# Nanobody substitutions at a profilin interface

Target, profilin from *Caulochytrium protostelioides*: MNDLLNEGLLATKNIRHAAIVRRKDGAVKVMSPGNPFASKDFKMIEETFALADKTTPPTCGEPGFRFNDSKYTLVRCDDESIYAKNGKAGVVVTKTPQFYVAATYTTSMHASIAVEAVEKLSDYLRTKAAKSGS

Starting nanobody: QVQLVESGGGLVQAGGSLRLSCAASGYTSSIAWMGWYRQAPGKERELVAGIKSLGSSIYYADSVKGRFTISRDNAKNTVYLQMNSLKPEDTAVYYCAAMGYADLEKLYWGQGTQVTVSS

Folding the sequences together gives this model.
């Protein structure tokens, strides 16, 4: 779990903070050093995905997204992903059967690299879950 | 950055089938989502189906559910729209669209392919 976060996410040098969080109870399985991730961030993720399940197009509505004590505007969400930004900075959260993978990036980082890295890690976790399940 | 080329449109009788293809080229590692829109004469462009490059999220408009199937081939950076049980009201120009990770608010568009379903 720690190697996945380090090699898959932090090694890109385009992620400020990352966490892998168990969906059923919000337990942080691993996170970047100094990550301010808290229970209010888990609640925000849960509430946002609840709204995304009702919006089937690749865009989502107006509610704000407060994360790691910062405010973002939701850009897009669906049943597997939340994308929010504040200028060039942003946050991406992906949902797998067992985990959320969440990461932030700063204005000096490349959003496309950060977002794609999180999506790839989550797709890997989905593949691992499918194999272990049968 | 991303260039989209549609193919597979044409004339078909009601009840028939067509398969549309959209190949993406350029900086394709930046593609997060691809989909199909359509625009009939005198109507607004509407989202028909969409698929993420990673994950399993798929969208269909209610008017095409059960008749149309979207799929992807990541090795070819291509998405497909299998259109079965076609109706005259499916007649439209079909546009491929893509969204990149760098700007999740913007769509790149293909030039469109005509689908005509005769009664």
């Amino acid at each position: 779990m720690n190697d996945l976060l380090n090699e898959g996410l932090l090694a890109t040098k385009n992620i400020r903070h990352a966490a892998i969080v168990r969906r059923k109870d919000g337990a942080v399985k691993v996170m970047s050093p100094g990550n301010p991730f808290a229970s209010k961030d888990f609640k925000m993720i849960e509430e946002t995905f609840a709204l995304a399940d009702k919006t089937t197009p690749p865009t989502c509505g107006e509610p704000g997204f407060r994360f790691n004590d910062s405010k973002y505007t939701l850009v897009r969400c669906d049943d597997e992903s939340i994308y929010a930004k504040n200028g060039k900075a942003g946050v991406v959260v992906t949902k797998t059967p067992q985990f959320y993978v969440a990461a932030t990036y700063t204005t000096s980082m490349h959003a496309s690299i950060a977002v794609e890295a999180v999506e790839k890690l989550s797709d890997y976790l989905r593949t691992k879950a499918a194999k272990s399940g049968s | 950055q991303v260039q989209l080329v549609e193919s597979g449109g044409g004339l078909v009788q009601a009840g028939g089938s067509l398969r549309l293809s959209c190949a993406a080229s350029g900086y394709t590692s930046s593609i997060a989502w691809m989909g199909w829109y359509r625009q009939a004469p005198g109507k607004e462009r509407e989202l028909v189906a969409g698929i993420k490059s990673l994950g399993s999220s798929i969208y269909y408009a209610d008017s095409v559910k059960g008749r149309f199937t979207i799929s992807r081939d990541n090795a070819k950076n291509t998405v497909y729209l299998q259109m079965n049980s076609l109706k005259p009201e499916d007649t439209a120009v079909y546009y491929c669209a893509a969204m990149g990770y760098a700007d999740l608010e913007k769509l790149y568009w293909g030039q469109g392919t005509q689908v005509t379903v005769s009664s």

The site on profilin spans strand residues V75, R76, D78, S81, Y83 and K85, a helical face running from S112 to R126, and loop residues T56 to P58, D79 and E80. Much of it is acidic, with R76 and K85 supplying positive charge on the strands. Both chains are numbered sequentially, so nanobody positions follow no antibody numbering scheme.

Every structure and every effect on binding described here is computed rather than measured. Each round makes substitutions in the reference, the best design up to that point, and is compared with it.

## Round 1: S29A/L104F

The binder's S29, in CDR1, only grazes target E116, while L104, in CDR3, rests against target Y83. The pair of substitutions scores about level with the reference and is not kept.

A29 is as peripheral as the serine. F104 spreads across target V75, R76, Y83 and K85 and makes a backbone hydrogen bond to R76, but binder K52 and Y101 lose their packing against target D78 and E119, respectively. The gains and losses may cancel.

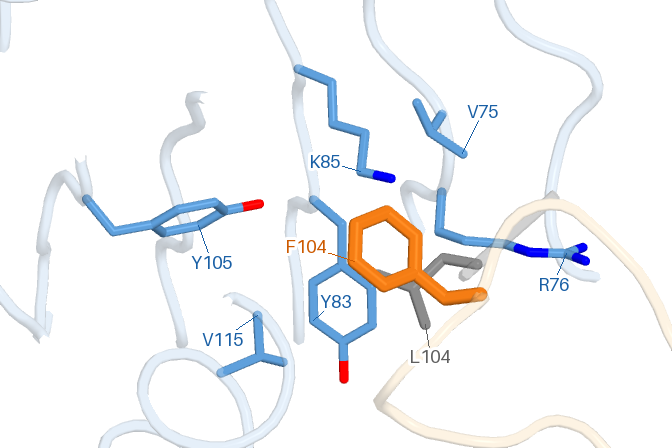
L104F, with the old side chain in gray, the new one in orange and target residues, including V75, R76, Y83 and K85, in blue. In every panel, a dashed line is a polar contact in that particular model; only those that persist from model to model count as bonds in the text.

## Round 2: W33L

W33, in the binder's CDR1, makes only glancing contact with target R76. Replacing it with leucine is expected to hurt, so the tryptophan stays.

L33 has no stable contact with profilin, and binder K52 and Y101 again loosen from target D78 and E119. The large indole may support the neighboring binding loops even though it contributes little contact itself.

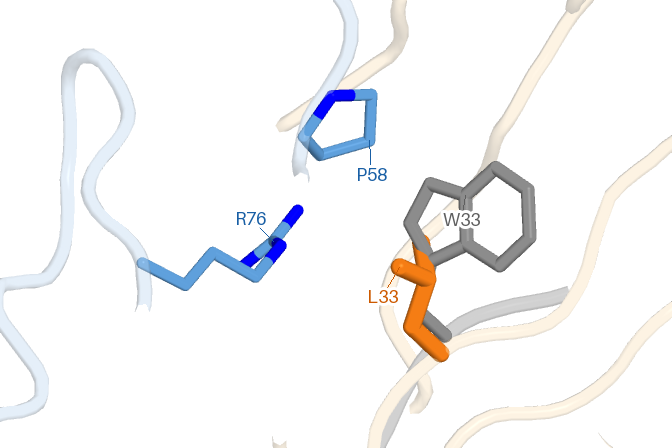
W33L beside target P58 and R76.

## Round 3: S56K/Y101L

Binder S56, in CDR2, hydrogen-bonds to target E80 through both backbone and side chain. Y101, in CDR3, lies along the target helix on S112, V115, E116 and E119. The variant is a poorer predicted binder and is dropped.

K56 gives up both bonds and merely brushes target D123, while L101 stays on the helix but no longer reaches E119. Either loss could account for the result.

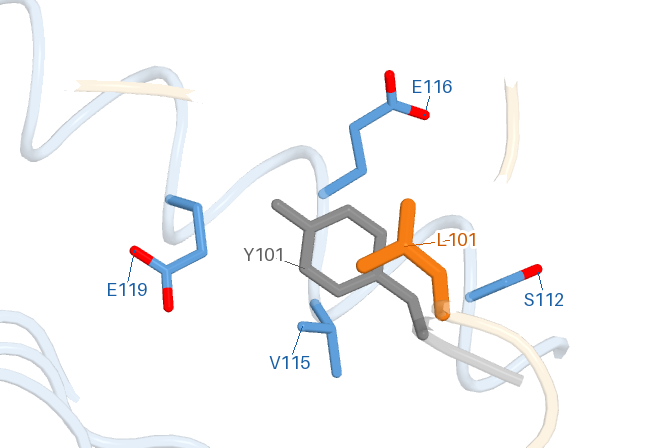
Y101L against target S112, V115, E116 and E119.

## Round 4: A32E/Y59W/A102S

In the binder, A32 of CDR1 has no steady partner, Y59 of CDR2 skims target T56, and A102 of CDR3 skims target S112. Together the substitutions score below the reference, which stands.

W59 covers target T56 and P57 and bonds to the T56 backbone, while S102 changes little. E32 forms a salt bridge with target R76 and a hydrogen bond with Y83, but also sits close to target E119. Repulsion between the carboxylates may outweigh the added contacts, although this round does not isolate it.

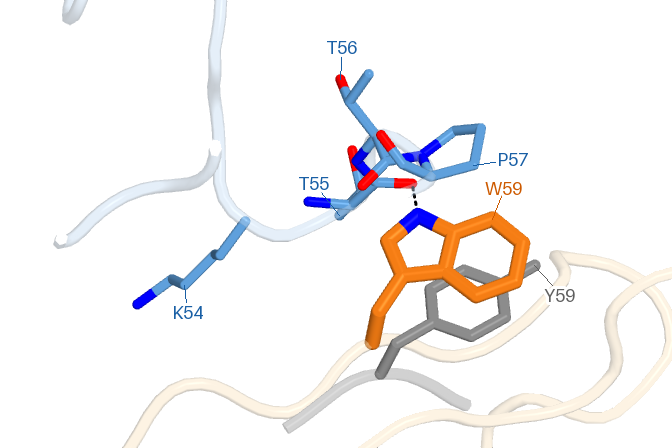
Y59W next to target K54, T55, T56 and P57.

## Round 5: Y101S

Serine replaces the binder tyrosine that covers the target helix from S112 to E119. The substitution is computed to be strongly unfavorable and is discarded.

The complex cannot be modelled with confidence, so there are no new contacts to read. Serine keeps a hydroxyl but removes the ring, which suggests that the broad packing surface is what matters.

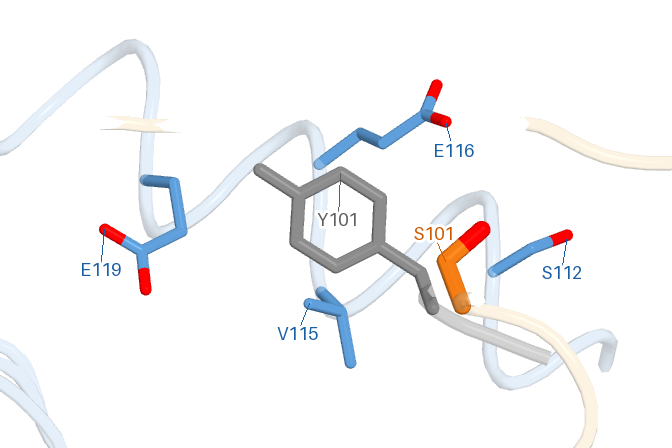
Y101S with target helix residues S112, V115, E116 and E119.

## Round 6: Y101R

The same binder tyrosine, whose neighbors include the target's acidic E116 and E119, becomes arginine. This design scores far below the reference and is set aside.

No reliable binding pose emerges. Despite its complementary charge, a flexible arginine probably cannot replace a ring lying against target V115 and the nonpolar stems of the glutamates.

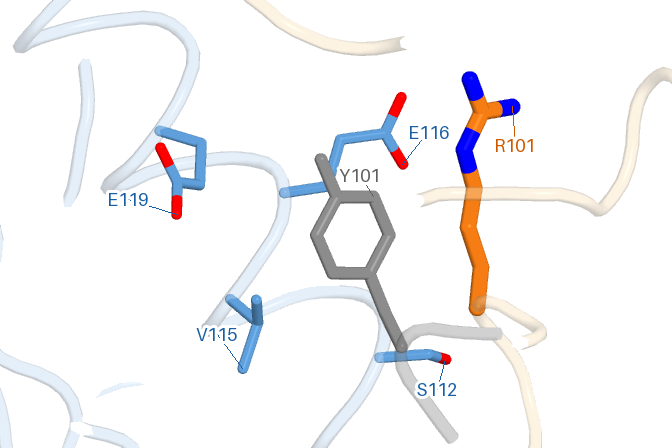
Y101R with target S112, V115, E116 and E119.

## Round 7: Y101H

Histidine puts a different ring in place of binder Y101 on the target helix. The variant is predicted to bind much more weakly, and Y101 remains.

Its placement on profilin is again uncertain. Imidazole is smaller and more polar than the tyrosine ring, so the position seems to need hydrophobic bulk as well as flatness.

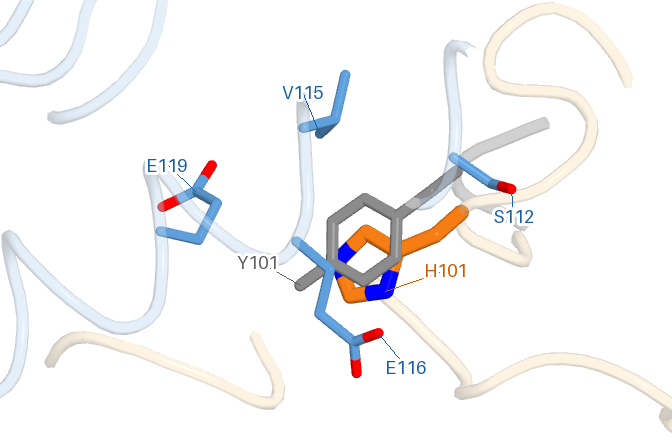
Y101H alongside target S112, V115, E116 and E119.

## Round 8: L54Y

L54, in the binder's CDR2, leans on target E119 and K120. Tyrosine here is expected to help, and the variant becomes the reference.

Y54 keeps those contacts, extends to target E116 and D123, and hydrogen-bonds to E116. Nearby, binder S57 gains a hydrogen bond to target E80, while K52 loses its salt bridge to target E119. A long ring with a polar tip likely suits this charged stretch of helix by offering both packing and a bond donor.

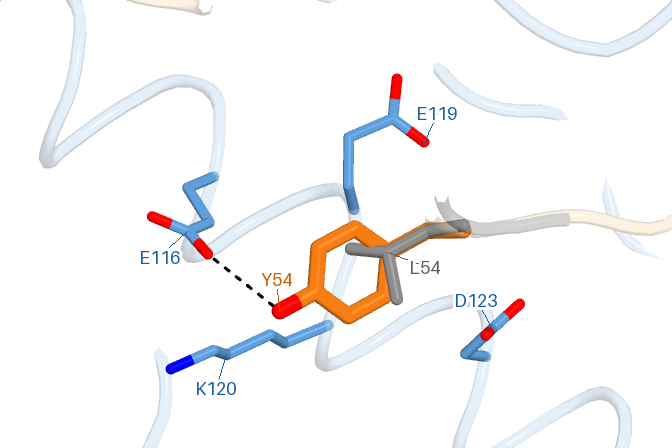
L54Y against target E116, E119, K120 and D123.

## Round 9: A32N

Binder A32, which has no lasting contact with profilin, becomes asparagine. The result is a much poorer predicted binder, and the reference is unchanged.

N32 hydrogen-bonds to target R76. Binder L104 picks up target V75, while Y101 loses target E119. CDR3 may shift, but these small changes do not explain so large a drop.

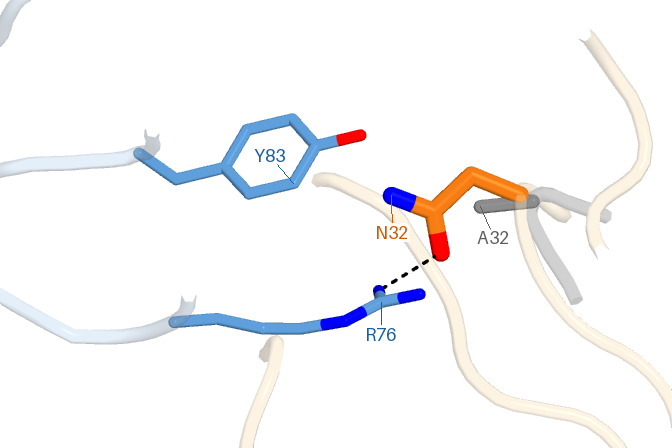
A32N near target R76 and Y83.

## Round 10: K52R/Y101F

Binder K52, in CDR2, packs and forms a salt bridge with target D78 and hydrogen-bonds to S81, while Y101 covers its patch of the target helix. The double substitution is predicted to bind more tightly and is carried forward as the reference.

R52 keeps the bond to target S81 and forms salt bridges with D78, E80 and E119. F101 touches the same residues as the tyrosine, so the hydroxyl appears dispensable. Binder L47, in the framework, and L104 gain packing against target P57 and V115, respectively, although S56 loses its side-chain bond to target E80. The wide guanidinium group plausibly fits the acidic cluster better than lysine does, but neither substitution is tested alone.

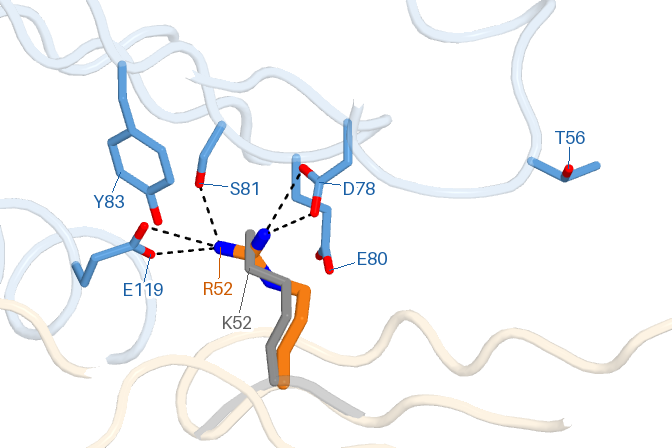
K52R among target D78, E80, S81 and E119.

## Round 11: R52T/S57H/F101A

Binder R52 engages the target's acidic cluster, S57 of CDR2 hydrogen-bonds to target D79 and E80, and F101 sits on the helix. Changing all three is computed to be highly unfavorable, and none is kept.

The model gives no trustworthy arrangement of the two chains. Removing a charge and a ring while enlarging a closely bonded serine probably disrupts several anchors at once, though their shares cannot be separated.

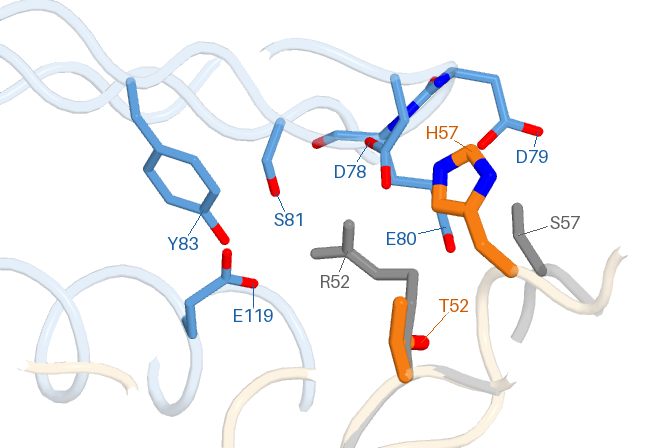
S57H and R52T, with the variant laid onto the earlier design's pose, near target D78, D79, E80, S81 and E119.

## Round 12: A32N/Y59F/M99I

Binder A32 lacks a steady contact, Y59 now rests on target T56, and M99, in CDR3, lies against target R76. The combination scores above the reference and replaces it.

N32 hydrogen-bonds to target R76 and Y83, F59 covers T56 and P57, and I99 touches P58 as well as R76. Binder R52 adds packing against target D78, and E105 gains a salt bridge to target K85, while L104 loses a backbone bond to target R76. Better coverage of the proline loop may contribute. Since A32N alone is strongly unfavorable in round 9, its effect may depend on its surroundings, or its companions may offset a cost.

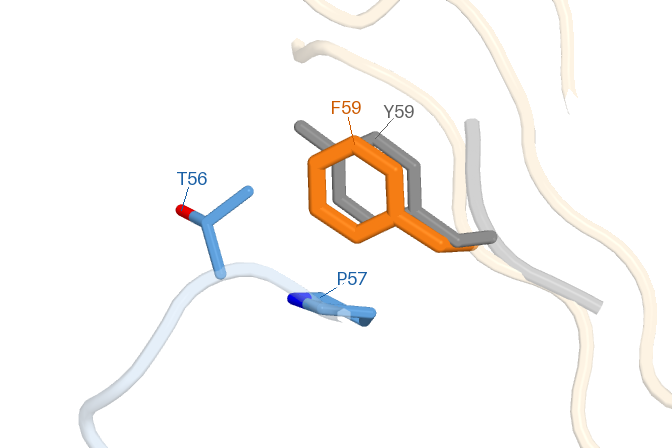
Y59F against target T56 and P57.

## Round 13: L104F

In the reference, binder L104 contacts target Y83 and V115. Phenylalanine is expected to hurt, so leucine is retained.

F104 touches target V75, Y83 and K85 but leaves V115, and binder A102 gains contacts with target K85 and S112. Meanwhile, binder S30 and N32 lose hydrogen bonds to target E116 and R76, respectively, and R52 loses packing against target D78. As in round 1, the ring seems to gain local contact at the expense of fit elsewhere, this time at a net cost.

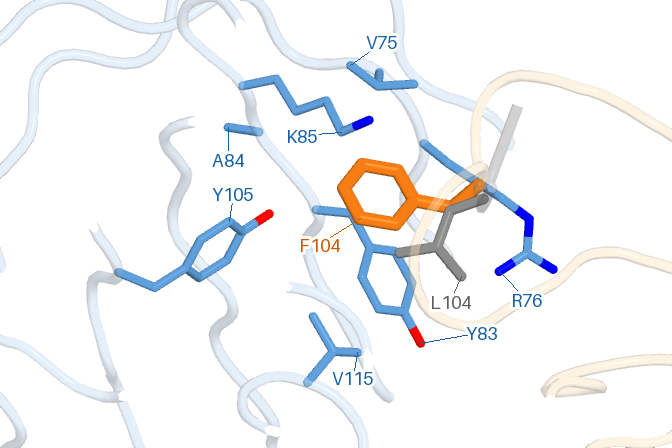
L104F among target V75, R76, Y83, K85 and V115.

## Round 14: Y54L

Binder Y54, which spans the target helix from E116 to D123 and bonds to E116, returns to leucine. The variant is predicted to bind far more weakly and is rejected.

L54 reaches only target E119 and K120. Binder S30 also loses its bond to target E116, and R52 its packing against target D78. This agrees with round 8 and suggests that tyrosine helps seat the surrounding loops too.

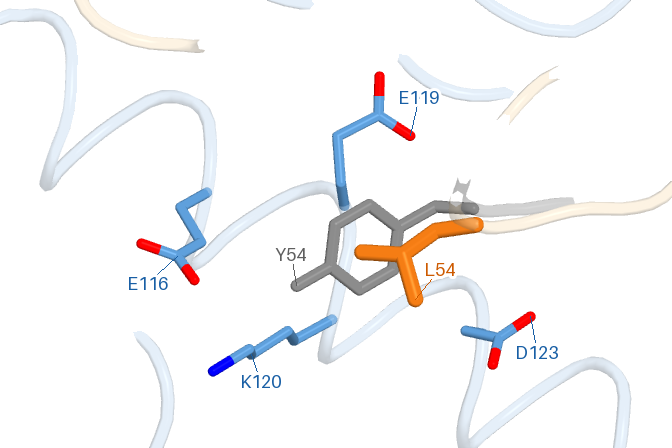
Y54L beside target E116, E119, K120 and D123.

## Round 15: S30T/N32S/Y54P

Binder S30, in CDR1, and Y54 both hydrogen-bond to target E116, while N32 bonds to target R76 and Y83. The triple substitution scores far below the reference, which stays in place.

No dependable pose is found. Proline is a plausible cause, since it removes the tyrosine ring and constrains the CDR2 backbone, but the CDR1 substitutions may also contribute.

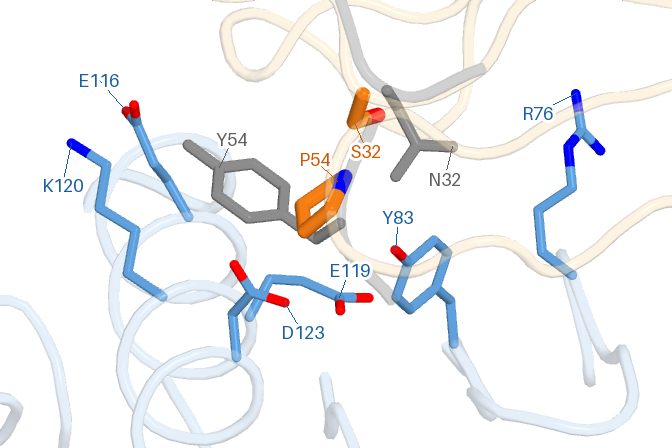
Y54P and N32S with target R76, Y83, E116, E119, K120 and D123.

## Round 16: W33Y/S53L/F59H

Binder W33 lightly touches target P57 and R76, S53 of CDR2 grazes target D123, and F59 covers target T56 and P57. This set is computed to be very unfavorable and is not adopted.

Y33 gains a hydrogen bond to target D78, L53 remains marginal, and H59 keeps only target P57. Binder S30 and Y54 lose their bonds to target E116, as does N32 to target R76. Such scattered losses suggest that the loops shift, with no single substitution clearly responsible.

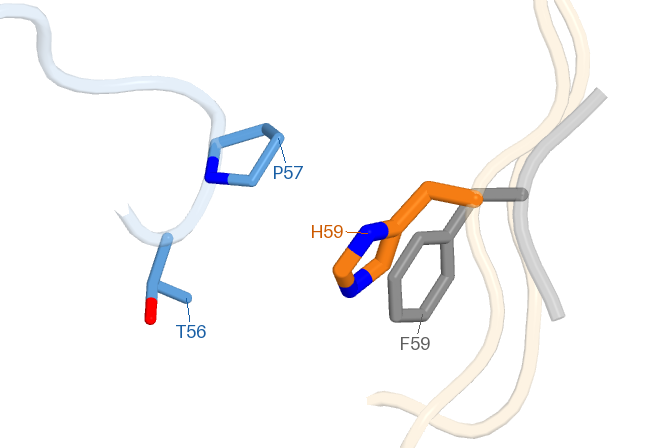
F59H next to target T56 and P57.

## The best design

The round 12 design is the overall best and scores far above the starting nanobody, with a confidently predicted interface. It carries A32N/K52R/L54Y/Y59F/M99I/Y101F.

Final sequence: QVQLVESGGGLVQAGGSLRLSCAASGYTSSINWMGWYRQAPGKERELVAGIRSYGSSIFYADSVKGRFTISRDNAKNTVYLQMNSLKPEDTAVYYCAAIGFADLEKLYWGQGTQVTVSS

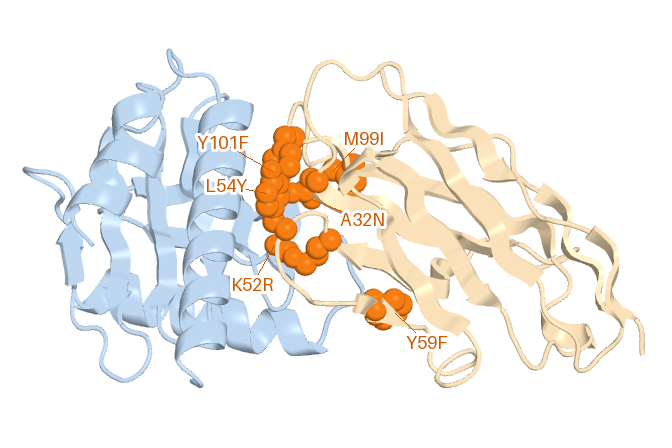
The whole final complex, with profilin in pale blue, the nanobody in pale orange and side chains that differ from the start as orange spheres.

## What this target wants from a binder

The predictions favor two large rings on the target helix: tyrosine at binder position 54, the best-supported single gain, and phenylalanine or tyrosine at 101. They also favor a positive side chain at binder position 52 facing target D78, E80 and E119, with arginine in the best design. Beside it, the small residues G55, S56 and S57 supply hydrogen bonds to the target's acidic surface.

Around this core, the favored design places hydrophobic L47, F59 and I99 on the target's T56 to P58 loop, L104 on target Y83 and V115, and E105 by target K85. Neutral, polar S30 and N32 add hydrogen bonds. The choices at binder positions 32, 59 and 99 are supported only as a group.

The predictions argue against small, charged or strongly polar residues at binder position 101, leucine at 54 or 33, and phenylalanine at 104 in the final design. Combinations that put an acid at binder position 32 or enlarge the serines at 56 or 57 also fare poorly. Extra contacts at one position are best distrusted when they loosen those already made on the helix and the acidic cluster.